# Fitting a minibinder to a bacterial DUF1330 protein

An arginine sits on a helix of this target, a bacterial DUF1330 domain-containing protein, offering both a positive charge and a long side chain to lean against. An aspartate and a lysine flank it, and the site extends across neighboring strands and loops. All structures and binding effects here are computed, not measured.

Target sequence: MAAKGYWVGNNVIHDRKELYRYRDANRESMNRYGARFIIMHGQHQDVEGANRLYPSWTVVEFLSYADAVACYEDAGYHEAAKIRHAISEGTMAIVEGYDGTQDF

Starting minibinder, 78 residues: SEEEKEIAKLTKLVNASNDPDELISIMKRAKDVAKKSKSKENKVQLYEILNIGFDKAEKFGEKYADEANEIIKEAIKS

The arginine is target R16, and the binder meets the site mainly with helices 3 and 4. Each mutant is made from the best design so far and compared with it.

## Around the target's helix

What happens when A65I enlarges a side chain on binder helix 4?

Prediction: The effect is positive. Alanine only grazes target K17, whereas isoleucine rests against both K17 and Y20, although binder F54 loses its K17 contact. The larger hydrophobic group probably suits the lysine's carbon chain and the tyrosine's ring. A65I is carried forward.

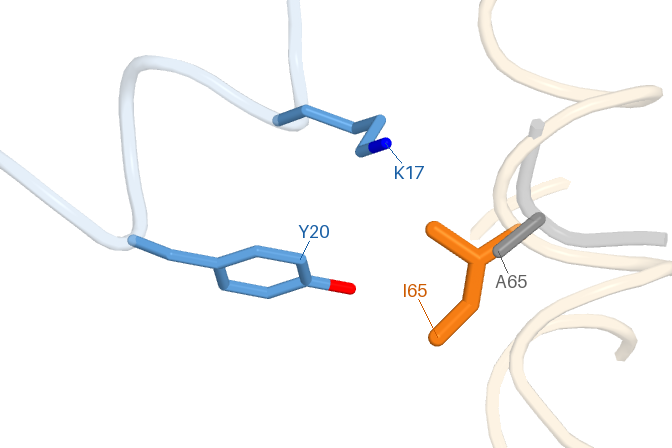
A65I beside target K17 and Y20, with the old side chain gray, the new one orange and target residues blue. These views use one predicted model apiece and draw its polar contacts as dashes; the text counts only contacts that most of the models share.

What about N51D and D55T on helix 3, with I76M on helix 4?

Prediction: The combined effect is positive. Binder D51 forms a salt bridge with target R16, where asparagine made only a hydrogen bond, and also hydrogen-bonds to target S56. Binder T55 trades an R16 salt bridge for a hydrogen bond and reaches the backbone of target H41. Methionine keeps isoleucine's partners, target V12 and H14. No single mutation can be credited, and all three join the best design so far.

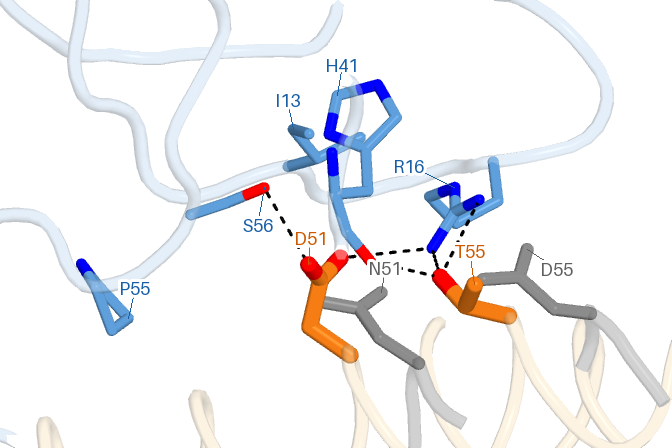
N51D and D55T with target R16, H41 and S56.

## Across the site, from loops to helix

How does the binder respond to V44E and F54A, both on helix 3?

Prediction: The effect is strongly negative, and no reliable bound arrangement emerges. Binder V44 had nestled against target R52, L53 and P55, and binder F54 against R16. Putting charge into the first contact or stripping the ring from the second could each be costly.

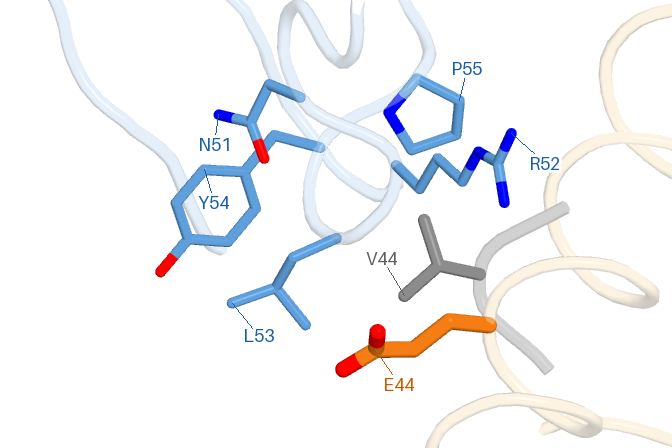
V44E near target R52, L53 and P55.

Suppose V44D comes with N69M and K73H on helix 4?

Prediction: A large negative effect follows, with the binder's placement uncertain. Binder N69 had hydrogen-bonded to target D15 and the backbone of R16 and K17, which methionine's side chain cannot reproduce. Binder K73's salt bridge to D15 and the valine's packing are also at stake, so the cause is unresolved.

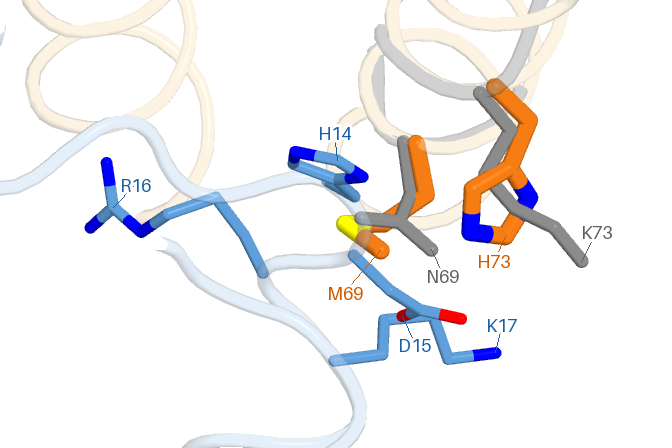
N69M and K73H, overlaid on the earlier pose, with target D15, R16 and K17.

Does K40L, in a binder loop, make a difference?

Prediction: The effect is neutral. Leucine settles against target L53, which lysine only brushed, but this added contact appears to count for little. K40 stays.

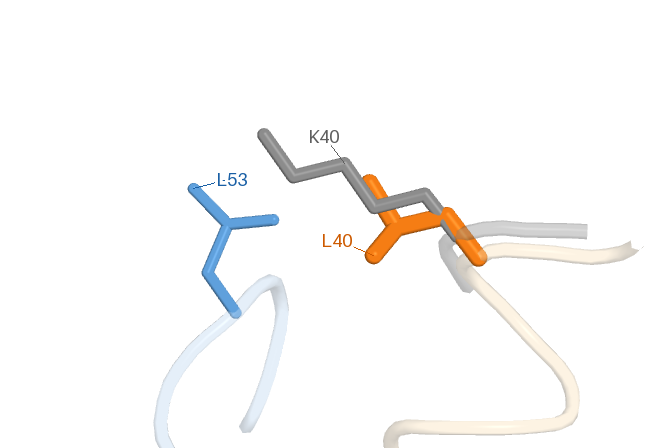
K40L beside target L53.

What follows from F54E on helix 3 and I72T on helix 4?

Prediction: The effect is strongly negative, even though glutamate gains a salt bridge to target R16. Threonine scarcely reaches target H14, where isoleucine had packed, and binder D51 loses its hydrogen bond to target S56. An extra charge pair apparently cannot replace the hydrophobic bulk removed.

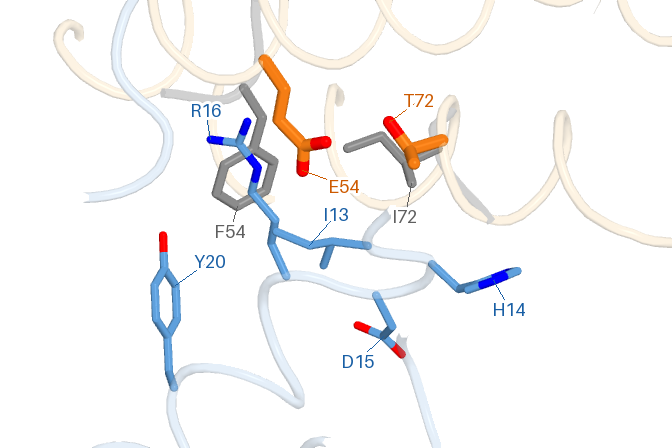
F54E and I72T with target H14, R16 and Y20.

How do I65K and K73L fare on helix 4?

Prediction: Their effect is strongly negative, leaving no trustworthy model of the complex. I65K puts a positive charge where isoleucine met target K17 and Y20, while K73L removes the salt-bridge partner of target D15. Repulsion, lost attraction or both may be responsible.

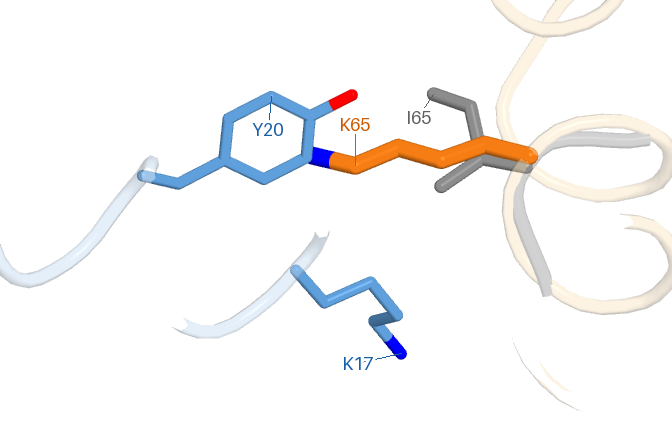
I65K, overlaid on the earlier pose, with target K17 and Y20.

What if T55D and I65A restore two starting residues?

Prediction: The effect is negative. Aspartate regains its salt bridge to target R16 but lets go of H41, and alanine gives up the packing against target K17 and Y20. Since A65I helped alone, its reversal probably explains at least part of the decline.

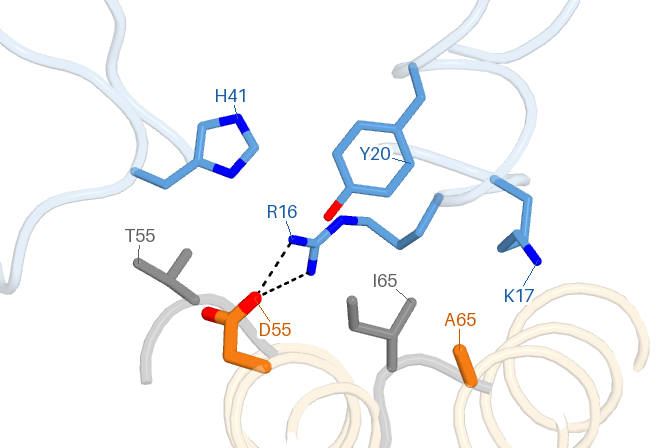
T55D and I65A with target R16, K17, Y20 and H41.

And if T55D comes instead with I7V on helix 1 and E48A on helix 3?

Prediction: The effect is neutral, and nothing is kept. Binder position 7 has no lasting target contact. A48 loses target H44 but still touches P55, while binder D55 again exchanges target H41 for an R16 salt bridge. Aspartate seems tolerable here, though opposing effects could be cancelling.

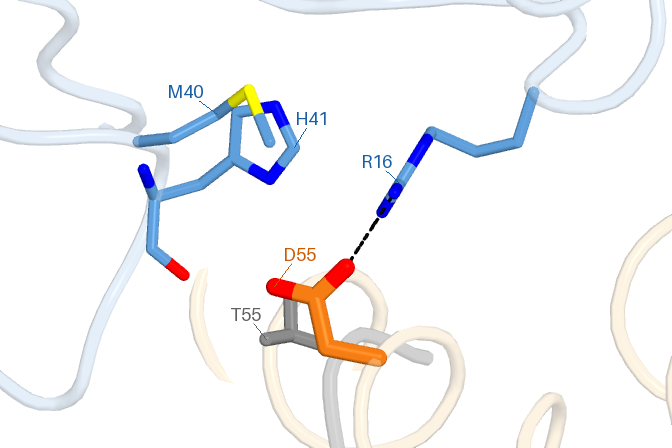
T55D with target R16, M40 and H41.

What do E48K and I52M on helix 3 do alongside N69D?

Prediction: Together they have a negative effect. Binder D69 keeps the backbone hydrogen bonds, but its charge now lies near negative target D15, a plausible source of repulsion. Binder K48 loses the hydrogen bond to target H44, while methionine touches target G42 as well as Q43. Their separate contributions are unknown.

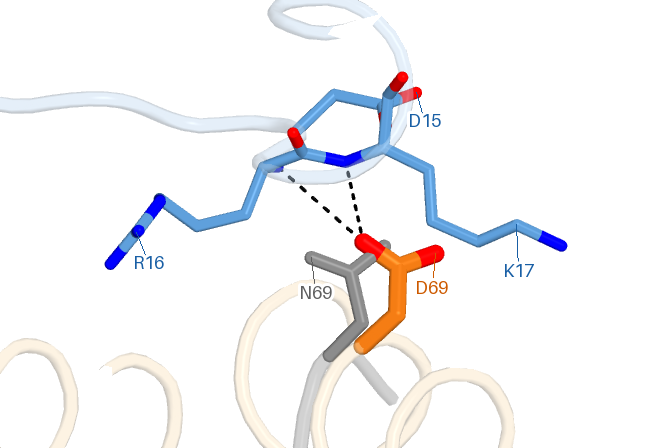
N69D with target D15, R16 and K17.

## The start of helix 3, and helix 1

What does V44P do by itself?

Prediction: Its effect is neutral. Proline holds on to target R52 and L53 but not P55, suggesting that another compact, nonpolar residue can serve here. The best design so far is unchanged.

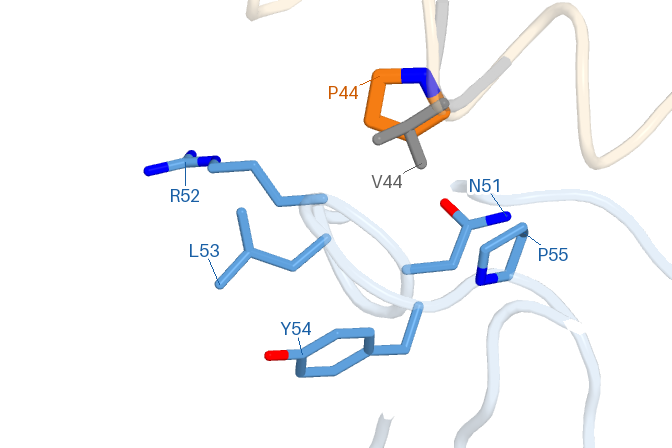
V44P near target R52, L53 and P55.

How does A16N, on binder helix 1, compare?

Prediction: There is essentially no effect. Neither alanine nor asparagine consistently reaches the target, and the mutation is not kept.

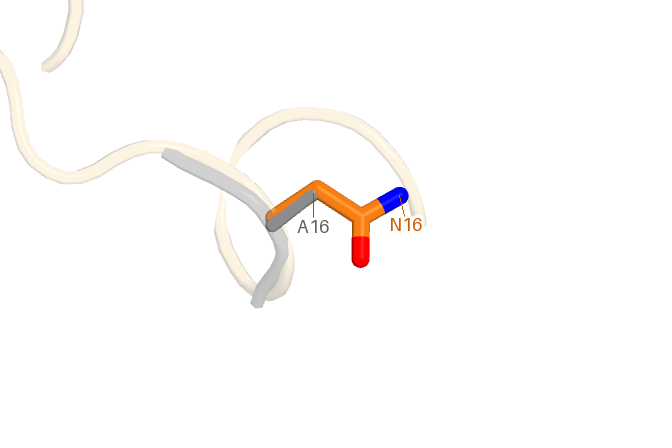
A16N, with no target residue close enough to draw.

## Along the faces of helices 3 and 4

What comes of E58K on helix 3, with I72N and M76Q on helix 4?

Prediction: The effect is strongly negative, and the binder cannot be placed with confidence. Binder E58 had paired with target R16 and hydrogen-bonded to Y20, so lysine may repel the arginine. The other mutations put polar amides where hydrophobic side chains covered target V12 and H14.

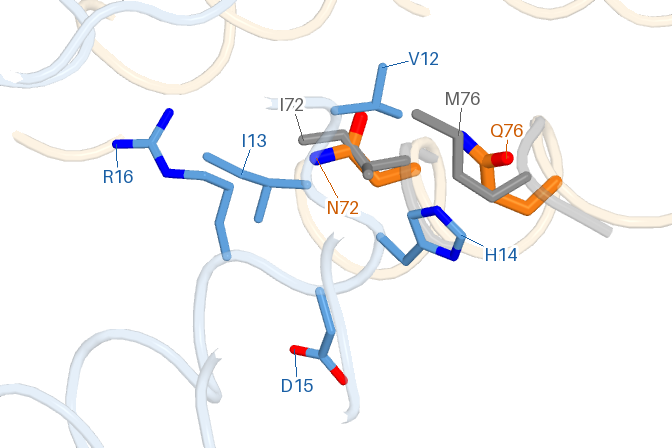
M76Q and I72N, overlaid on the earlier pose, with target V12 and H14.

Where do E48N, F54D and M76H lead?

Prediction: They have a large negative effect, with no dependable complex to inspect. The original residues contacted target H44 and P55, R16, and V12 and H14, respectively. Every mutant lacking binder F54 fares much worse, which suggests the ring matters, but each carries other mutations too.

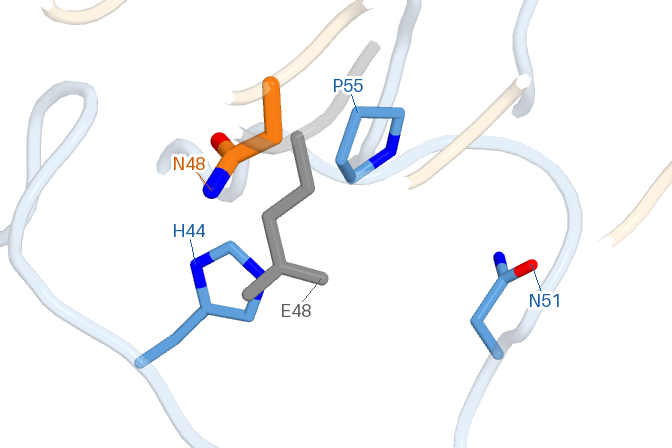
E48N near target H44, N51 and P55.

How about K40N, I52K and N69K?

Prediction: The effect is strongly negative, and the binding geometry is unresolved. Binder K40 had little contact to lose, but I52 lay against target Q43. Lysine at binder position 69 might attract target D15, yet is probably too long to reproduce asparagine's backbone hydrogen bonds, and it adds positive charge near target R16 and K17.

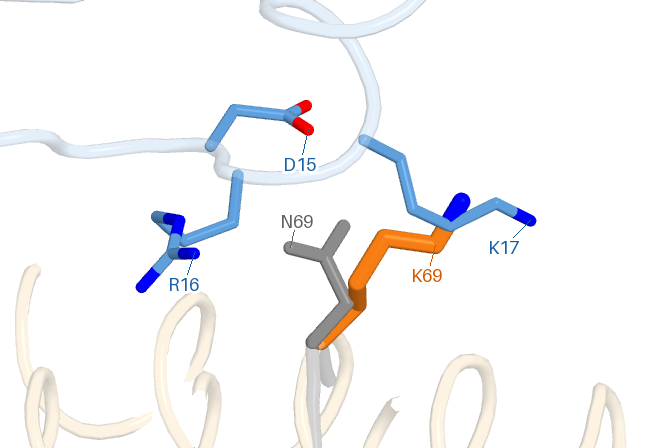
N69K, overlaid on the earlier pose, with target D15, R16 and K17.

What happens with V44Y, D51L and N69E?

Prediction: The result is a large negative effect, without a credible bound model. Tyrosine may crowd the target loop around L53, leucine cannot make aspartate's salt bridge to target R16, and glutamate may repel target D15. Any of these could contribute.

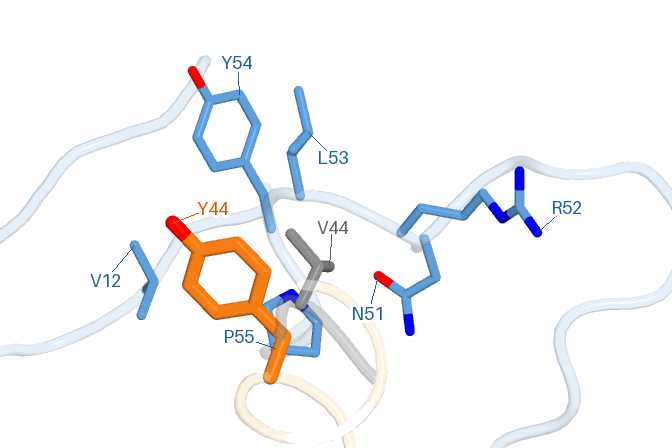
V44Y near target R52, L53 and P55.

How does helix 4 take D66Y and M76S?

Prediction: The effect is negative. Tyrosine only skims target K17, with which aspartate formed a salt bridge. Serine gains a hydrogen bond to target H14 but no longer reaches V12, and the new bond seems insufficient to offset the losses.

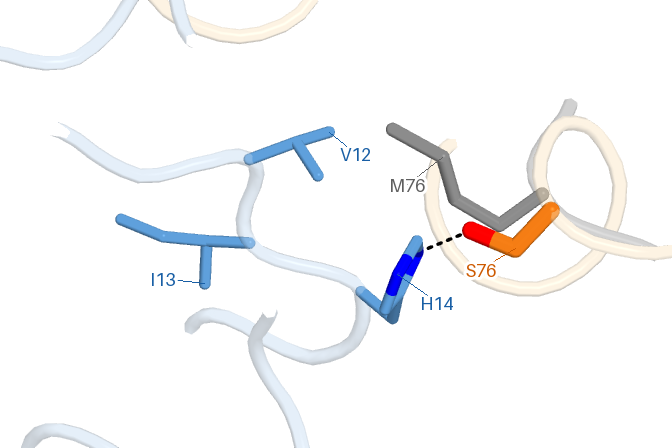
M76S with target V12, I13 and H14.

What happens when V44P is paired with E48A?

Prediction: The effect is positive, and both are kept. Proline rests on target R52 and L53, while alanine touches P55 and gives up H44. Elsewhere, binder N15 gains a hydrogen bond to the backbone of target H44, and binder Q45 bonds to target D46 and N51. The compact pair may let these neighbors approach the target. V44P alone was neutral and E48A was never tested alone, so the gain could come from alanine or from the combination.

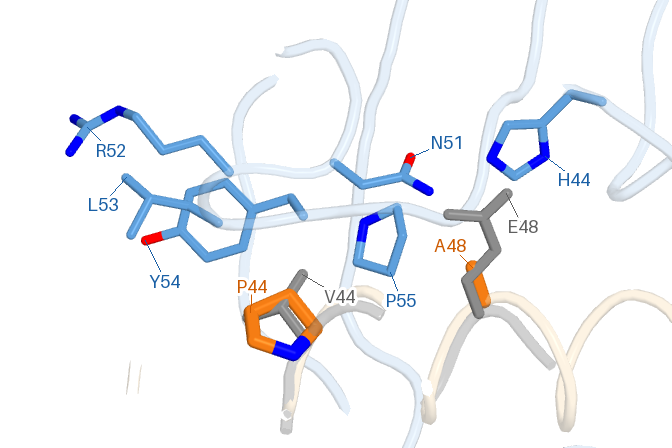
V44P and E48A with target H44, N51, R52, L53 and P55.

## The whole interface

The best design overall carries V44P, E48A, N51D, D55T, A65I and I76M. Their predicted effect relative to the start is strongly positive, and the interface is modelled with confidence.

Final sequence: SEEEKEIAKLTKLVNASNDPDELISIMKRAKDVAKKSKSKENKPQLYAILDIGFTKAEKFGEKYIDEANEIIKEAMKS

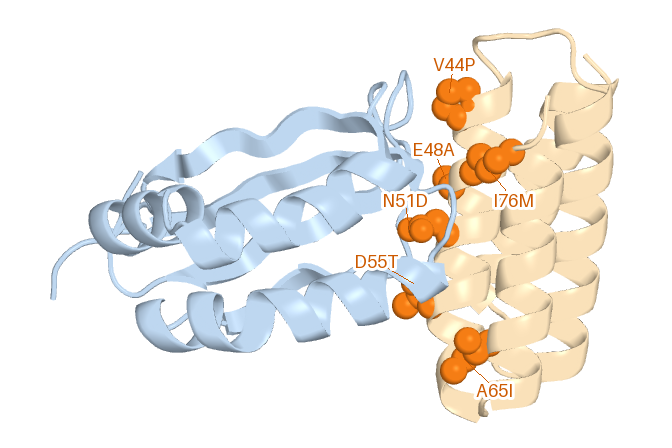
The final complex, with the target pale blue, the binder pale orange and side chains that differ from the start as orange spheres.

The predictions favor a binder that meets target R16 with both charge and packing: acidic D51 and E58, aromatic F54 and hydrogen-bonding T55. Beside target K17, they favor hydrophobic I65, the only gain isolated by a single mutation, and acidic D66. Binder N69 supplies a neutral amide for target D15 and the adjoining backbone, with binder K73 alongside.

Over target V12 and H14, hydrophobic side chains such as binder I72 and M76 are preferred. Against the target loop from R52 to P55, compact residues at binder positions 44 and 48 do best, with polar N15 and Q45 making hydrogen bonds nearby.

The cautions come from combined mutations and are less certain for any one position. The predictions favor avoiding acidic or bulky residues at binder position 44, lysine at 58 or 65, polar replacements at 72 and 76, and the loss of F54 or N69.